Student: What is the target, and where does the binder sit?

Tutor: It is a cupin domain-containing protein from a Chloroflexota bacterium. A helical minibinder of 74 residues lies across several of its loops and neighbouring strands. All structures and binding outcomes here are computed predictions, not measurements.

Student: The target sequence is: MEIRRFGPGQRRPDRGSGATGVESALLHAGTTAHITEITLSERAALGPLRSPNDALLIVIEGGGWLALADERQRVASGEAIALPAAVERLLATDGVPLRAILVEFSSPRVLE

The starting binder is: NLSDEAMLAIIRDYQDYLQIYIDDPERQHEDGRSRLRFYHHNLRRMLAYQGPTPEIARKIRDLMKRIEEALAAN

The two are predicted to dock like this:
């Protein structure tokens, strides 16, 4: 059994492409999924970025807005948003911090 | 299913992250290595299943090698 700690003491600044005011912590890393906790401070941004994989953004605290291709919507705690592969996305906050879980899939079914 | 344009954008995003990882190895120790391994896996799958042009395939292989070298250095 493998137990992974996360939350305030485990998060580190994330300075990946397009990240401003973002911290993250690894929850799970496997060949079929990569899962991270992500926090955005009150005036932060993550993106614009793309992935070769489908993903799911699960907002667990706070809120912000998400631009996905040509569409922009408010997102908030209690919402899960599907992020299609290859589609550019930008997640941003404007006054309220946001905490989310990002699940990025990598299906082996393409091999068949 | 990925266009050439999408593949090139992803390669650039991964190159940018790799440079940040190289520049700050202490910040990248725990989670950064895992993200690089995942990016390497994603690149390998792009090479195998997305039918890249020879030019794009070379960029993918070069980046995979750079990731391998960065992971080996730690």
């Amino acid at each position: 059994m493998e137990i992974r700690r996360f939350g305030p003491g485990q998060r580190r600044p994330d300075r990946g492409s397009g990240a401003t005011g973002v911290e993250s912590a690894l929850l799970h890393a496997g060949t079929t999924a990569h899962i991270t906790e992500i926090t955005l401070s009150e005036r932060a941004a993550l993106g614009p970025l793309r992935s070769p994989n489908d993903a799911l953004l699960i907002v667990i605290e706070g809120g912000g807005w998400l631009a996905l291709a040509d569409e922009r919507q408010r997102v908030a705690s209690g919402e899960a948003i599907a992020l299609p592969a290859a589609v550019e996305r930008l997640l941003a906050t404007d006054g309220v911090p946001l905490r989310a879980i990002l699940v990025e899939f990598s299906s082996p079914r393409v091999l068949e | 299913n990925l266009s050439d344009e999408a593949m090139l954008a992803i390669i650039r995003d991964y190159q940018d992250y790799l440079q940040i990882y190289i520049d700050d190895p202490e910040r990248q120790h725990e989670d950064g290595r895992s993200r690089l391994r995942f990016y390497h896996h994603n690149l390998r799958r792009m090479l195998a299943y997305q039918g890249p042009t020879p030019e794009i395939a070379r960029k993918i292989r070069d980046l995979m090698k750079r990731i391998e070298e960065a992971l080996a250095a730690n």

Let's mark target residues with the word "target" and call the best design so far the baseline. What impact do I10E and F38T have on binding?

Tutor: Predicted binding strength falls sharply. Ile10 in the first helix rests on target Arg50, Ser51 and Pro52, and Phe38 in the second on target His34 and Glu104. The variant cannot be placed reliably, perhaps because polar groups replace two hydrophobic contacts.

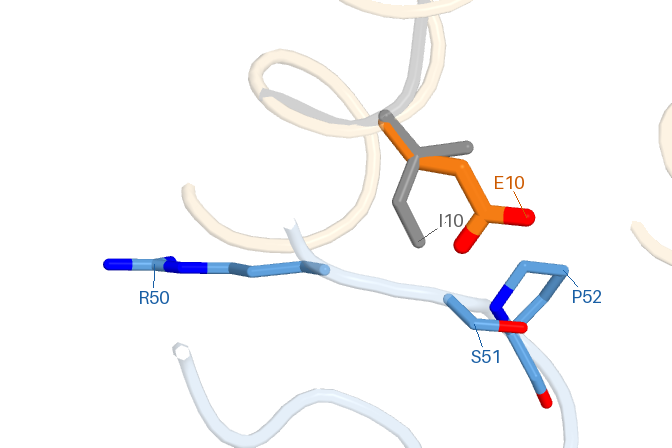
I10E laid onto the earlier pose by target Arg50, Ser51 and Pro52, with the old side chain gray, the new orange and target residues blue. The close-ups each come from a single predicted structure, whose polar contacts are dashed; the description keeps to bonds found in a majority of the models.

Student: Do L2F and S34A bring stronger binding?

Tutor: Yes, much stronger binding is predicted, and both enter the baseline. Phe2, in the opening loop, keeps leucine's contacts with target Pro52 and Ala86 and adds target Ala85. In the second helix, Ala34 gives up serine's hydrogen bond to target His34. The broader ring may help, but neither change is tested alone.

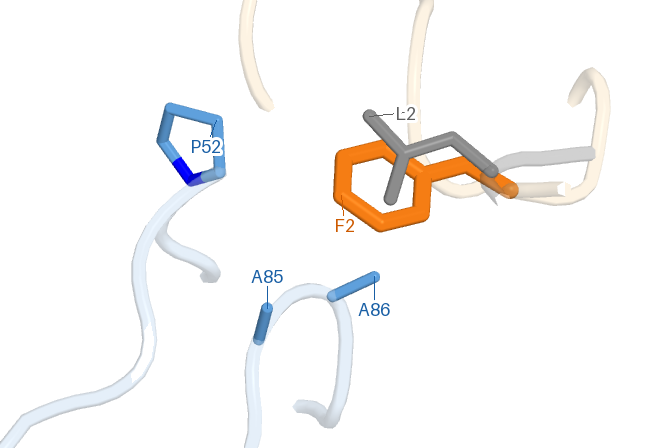
L2F beside target Pro52, Ala85 and Ala86.

Student: Tell me if E26D and R35P compromise binding.

Tutor: Yes, predicted binding is compromised. Arg35 loses its salt bridge to target Asp14, and proline probably strains the second helix. Loop position 26 makes no lasting contact either way.

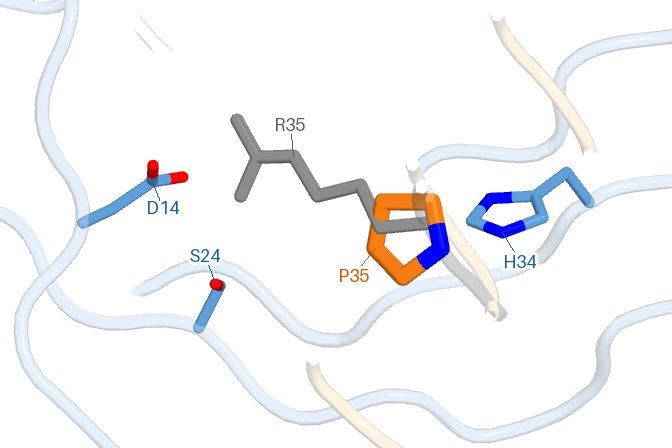
R35P near target Asp14, Ser24 and His34.

Student: How do A9E and R35K change binding?

Tutor: They erode it in the prediction. Lys35 keeps the bridge to target Asp14, and Glu9 forms one with target Arg50, which alanine only grazes. However, Glu9 also approaches target Glu88, so repulsion may outweigh that gain.

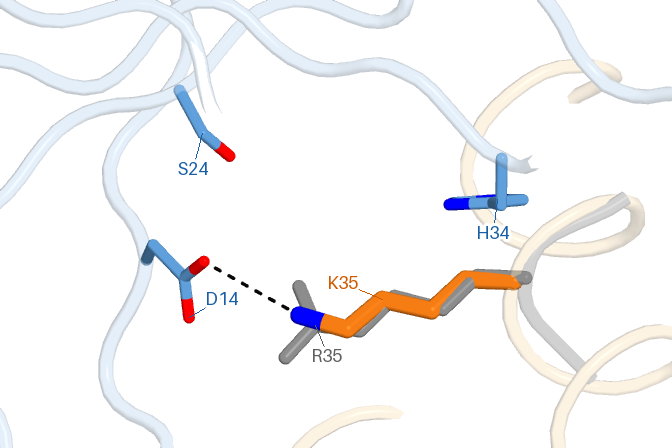
R35K near target Asp14, Ser24 and His34.

Student: Is F2V with I10F an upgrade?

Tutor: No, it is a large predicted downgrade, with no dependable placement. Phe2 and Ile10 both lean on target Pro52 in the baseline, so shrinking one and enlarging the other may spoil their shared fit.

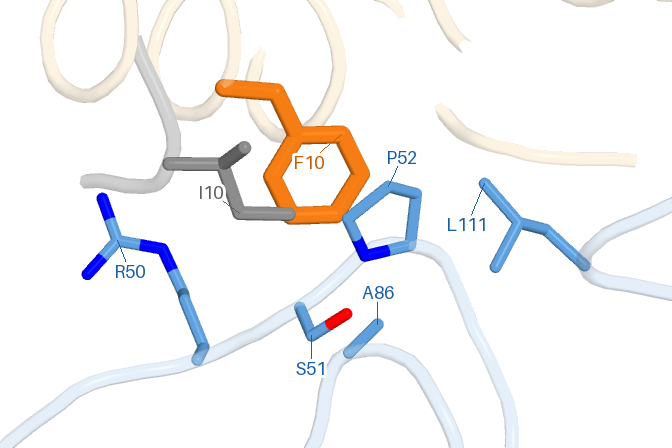
I10F with target Arg50, Ser51 and Pro52.

Student: How does the variant with F2I and I20R fare?

Tutor: It is predicted to fare about equally, so the baseline stays. Ile2 loses target Ala85, while Arg20 hydrogen-bonds to the backbone of target Arg15 and Gly16, where isoleucine only packs. A loss and a gain may cancel.

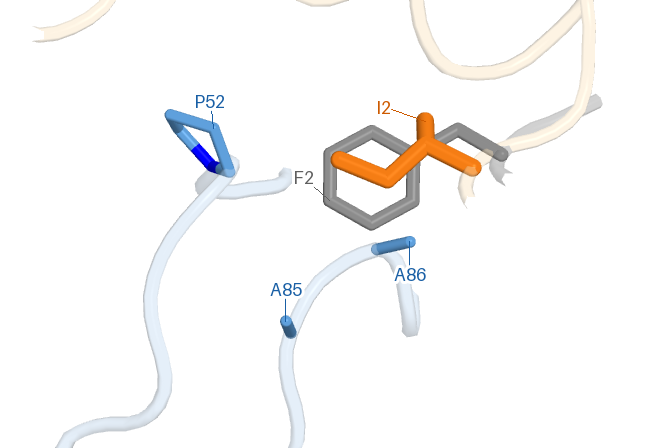
F2I beside target Pro52, Ala85 and Ala86.

Student: What is the impact of R27T and H41S?

Tutor: Predicted binding strength increases, and both are kept. Arg27, in a loop, bonds to the backbone of target Pro13 but holds a positive charge near target Arg15. Neutral Thr27 packs against that arginine instead. Ser41 drops histidine's bond to the backbone of target Ser107. Relieving repulsion may be worth more than the lost bonds.

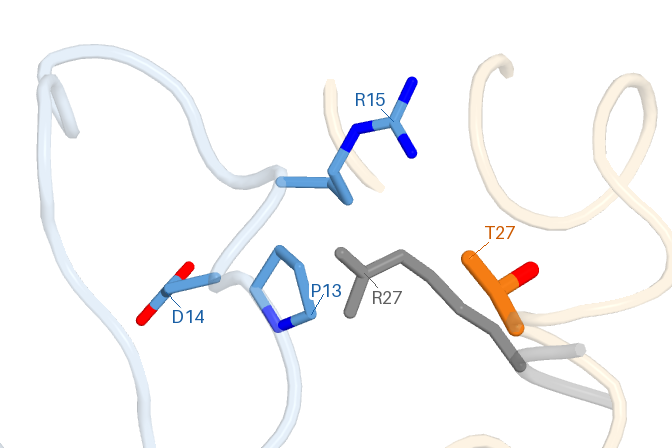
R27T beside target Pro13, Asp14 and Arg15.

Student: Do Y17H and R45S strengthen binding?

Tutor: No, modelled binding weakens. His17 sits more closely on target Gly16 than tyrosine does, but Ser45 loses arginine's hydrogen bond to target Asn53 and its packing against target Ser106. Serine is probably too short to reach them.

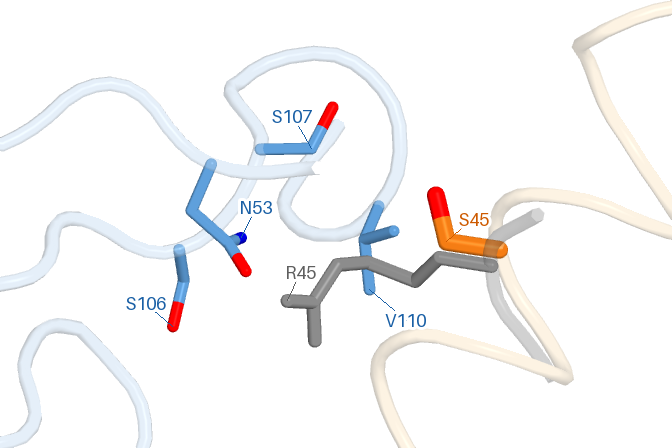
R45S near target Asn53, Ser106 and Ser107.

Student: Do A6V and D31V compromise binding?

Tutor: Yes, the prediction is that they do. Val6 adds target Ala86 to its contact with target Arg50, but Glu5 loses its salt bridge to that arginine. Val31 moves from target Leu26 to target Ala25 and, being uncharged, cannot keep aspartate's bridge to target Arg4.

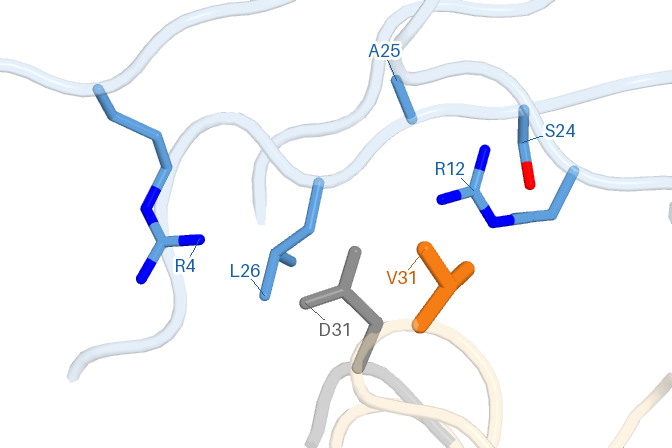
D31V near target Arg4, Ala25 and Leu26.

Student: Explain briefly how D16S and M46I change binding.

Tutor: They leave predicted binding as it is, and neither is kept. Position 16 still only brushes target Ser17. Ile46 meets target Pro52 more fully than methionine does, with no evident benefit.

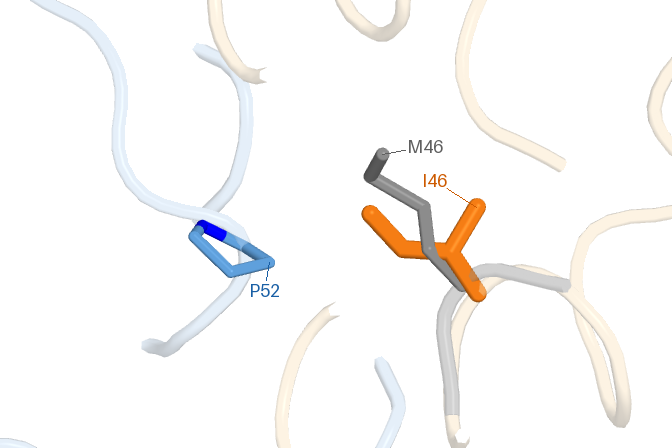
M46I beside target Pro52.

Student: Is F38D with Y49F an upgrade?

Tutor: No, it is a steep predicted downgrade, and the binder's position becomes uncertain. Tyr49 only skims the target's tail, whereas Phe38 lies against target His34 and Glu104. Aspartate would remove that ring and probably repel the glutamate.

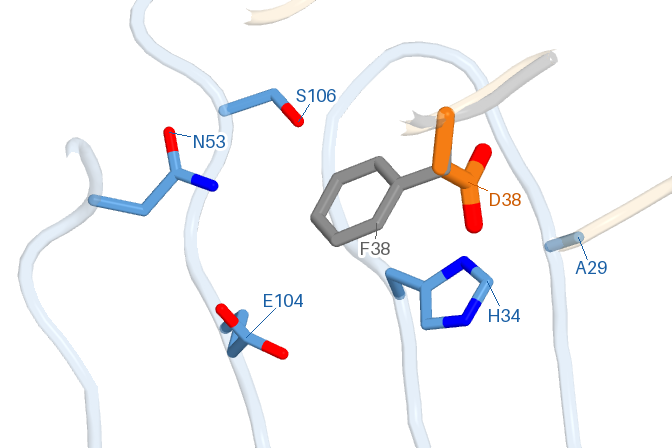
F38D laid onto the earlier pose, near target His34 and Glu104.

Student: How does I10V with D16V fare?

Tutor: Far worse in the prediction, again without a trustworthy placement. Asp16 hardly reaches target Ser17, while Ile10 nestles against target Arg50 and Pro52. Even one carbon may matter there, though Val16 could share the blame.

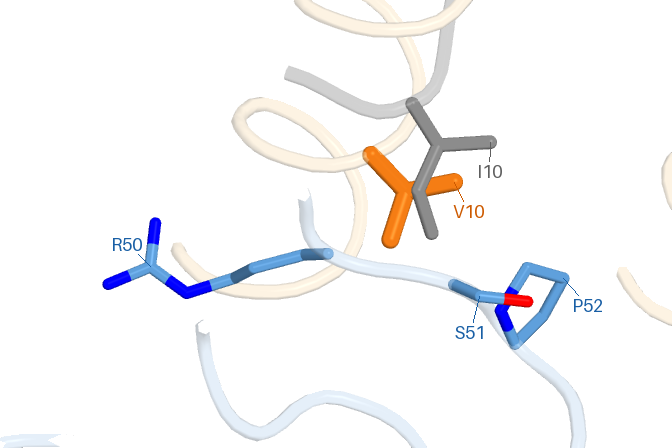
I10V with target Arg50, Ser51 and Pro52.

Student: Identify the impact of Y17S and F38V.

Tutor: Computed binding strength drops greatly. Position 17 touches the target only lightly before and after. Val38 keeps target His34 but loses target Glu104, suggesting that this position needs reach as well as hydrophobicity.

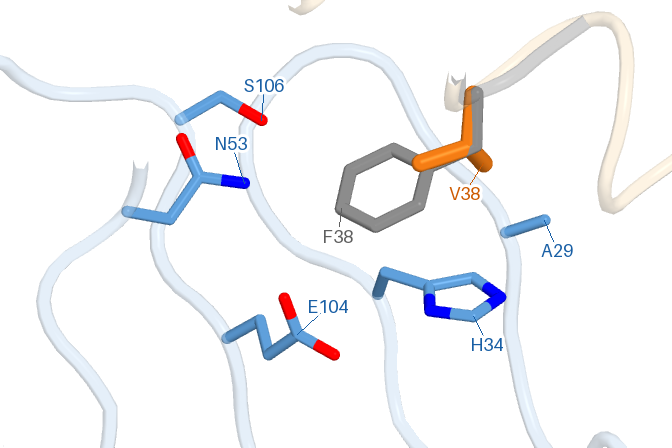
F38V near target His34 and Glu104.

Student: Do I10Y and Y49Q bring stronger binding?

Tutor: No, predicted binding is much weaker. The binder shifts: Tyr10 leaves target Arg50 for target Pro108 and Val110, Phe2 loses its packing, and Gln49 lets go of the target's tail. Tyrosine may be too bulky for isoleucine's place.

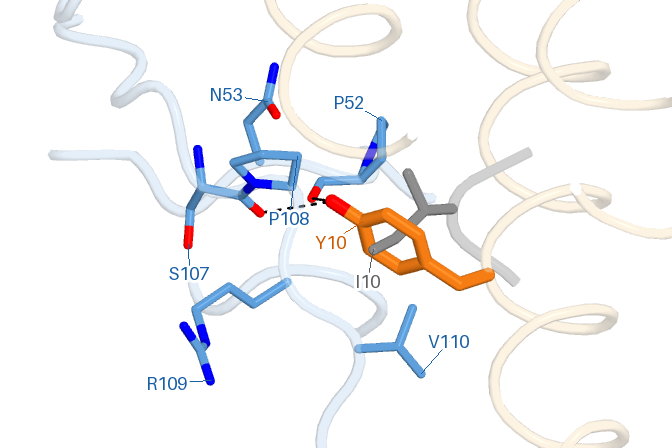
I10Y with the old binder laid onto the new pose, near target Pro52, Pro108 and Val110.

Student: Tell me if D13L and Y49N compromise binding.

Tutor: No, predicted binding is intact, and the baseline stays. Leu13 still packs against target Ser17, while Asp16 takes over the hydrogen bond to it, which may compensate. Asn49, like tyrosine, just grazes the target.

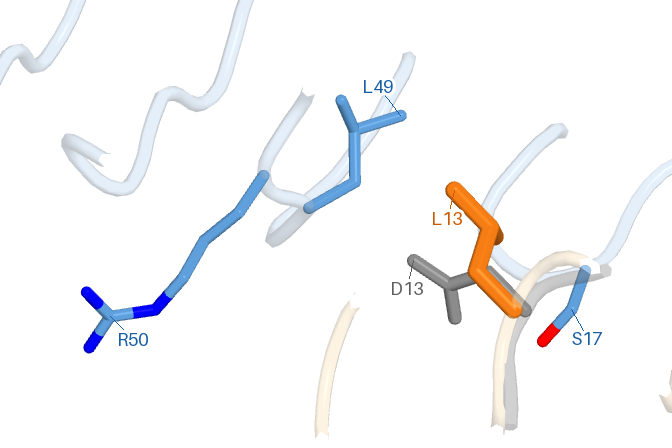
D13L near target Ser17, Leu49 and Arg50.

Student: How do A6E and I11L change binding?

Tutor: They erode modelled binding severely. The binder shifts, Glu6 meets target Ala86 instead of target Arg50, and Glu5 loses its salt bridge. Glutamate may crowd this spot. Position 11 has no stable target contact either way, though it could affect the binder's own packing.

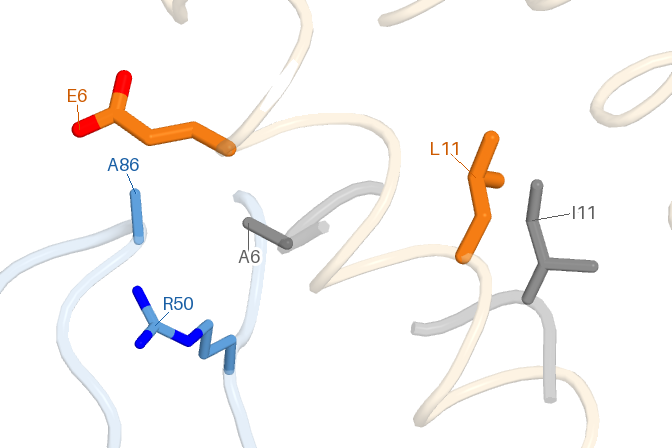
A6E and I11L with target Arg50 and Ala86.

Student: Is A6D with H29Y an upgrade?

Tutor: No, it is a predicted downgrade. Tyr29 rests on target Arg12, as histidine does. Asp6 gains a salt bridge to target Arg50, but Glu5 loses its own, and Asp13 loses its bond to target Ser17. The new bridge seems merely to replace an existing one.

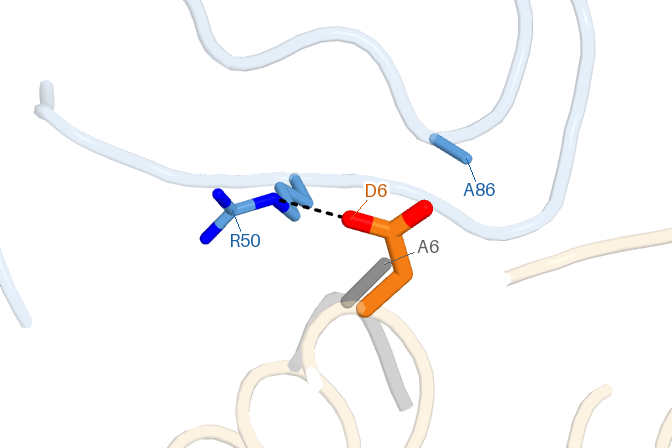
A6D beside target Arg50 and Ala86.

Student: How does A34V with I60M fare?

Tutor: It fares better in the prediction and becomes the baseline. Val34 packs against target Leu26, which alanine scarcely reaches, and Met46 settles onto target Pro52. Valine plausibly fills a hydrophobic gap. Position 60, in the third helix, makes no regular target contact, though an indirect effect is possible.

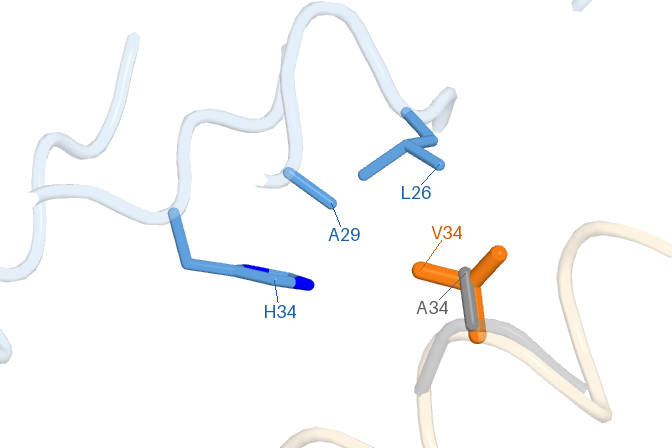
A34V near target Leu26, Ala29 and His34.

Student: What impact do F38Q and R45I have?

Tutor: Predicted binding strength decreases. Gln38 retains target His34 but loses target Glu104. Ile45 cannot make arginine's hydrogen bonds to target Asn53 and the backbone of target Ser106. Either loss could be responsible.

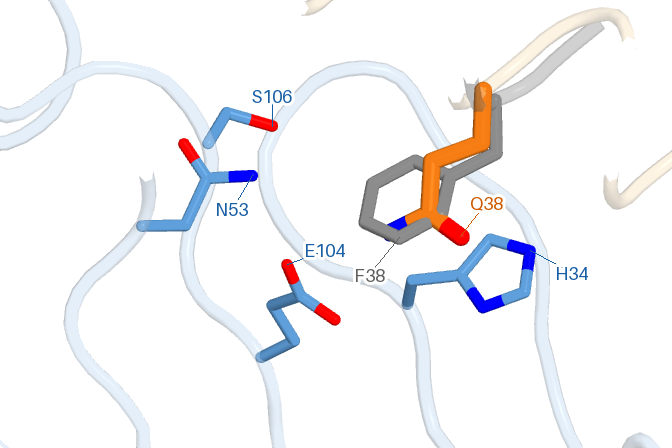
F38Q near target His34 and Glu104.

Student: Which design comes out best overall?

Tutor: The one carrying L2F, R27T, S34V, H41S and I60M. It is predicted to bind far better than the start, with a confidently modelled interface.

Its sequence is: NFSDEAMLAIIRDYQDYLQIYIDDPETQHEDGRVRLRFYHSNLRRMLAYQGPTPEIARKMRDLMKRIEEALAAN

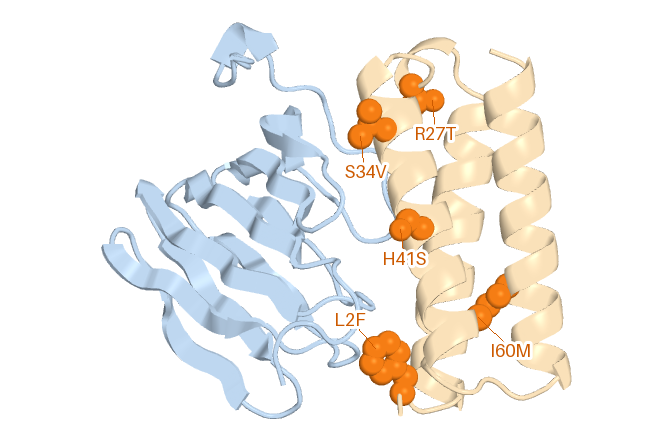
The whole final complex, with the target pale blue, the binder pale orange and side chains that differ from the start as orange spheres.

Student: So what does this target want from a binder?

Tutor: The predictions favor closely fitted hydrophobic contacts: Ile10 against target Arg50 and Pro52, and Phe38 against target His34 and Glu104. Every variant replacing either does worse, although the changes come in pairs, so single-position lessons are inferences. Also favored are a sizeable hydrophobic residue at position 2, a small alanine at 6, and valine at 34 against target Leu26.

Around these, the predictions favor complementary charges. Glu5, Asp24 and Asp31 pair with target Arg50, Arg15 and Arg4 respectively, and Arg35 with target Asp14. Neutral Thr27 suits target Arg15, and the long Arg45 reaches target Asn53 and Ser106. Positions 13, 20 and 46 appear more tolerant.

They argue against resizing Ile10, removing the ring at 38, enlarging Ala6, shortening Arg45, putting proline in the second helix, or placing like charges side by side, even to gain a salt bridge.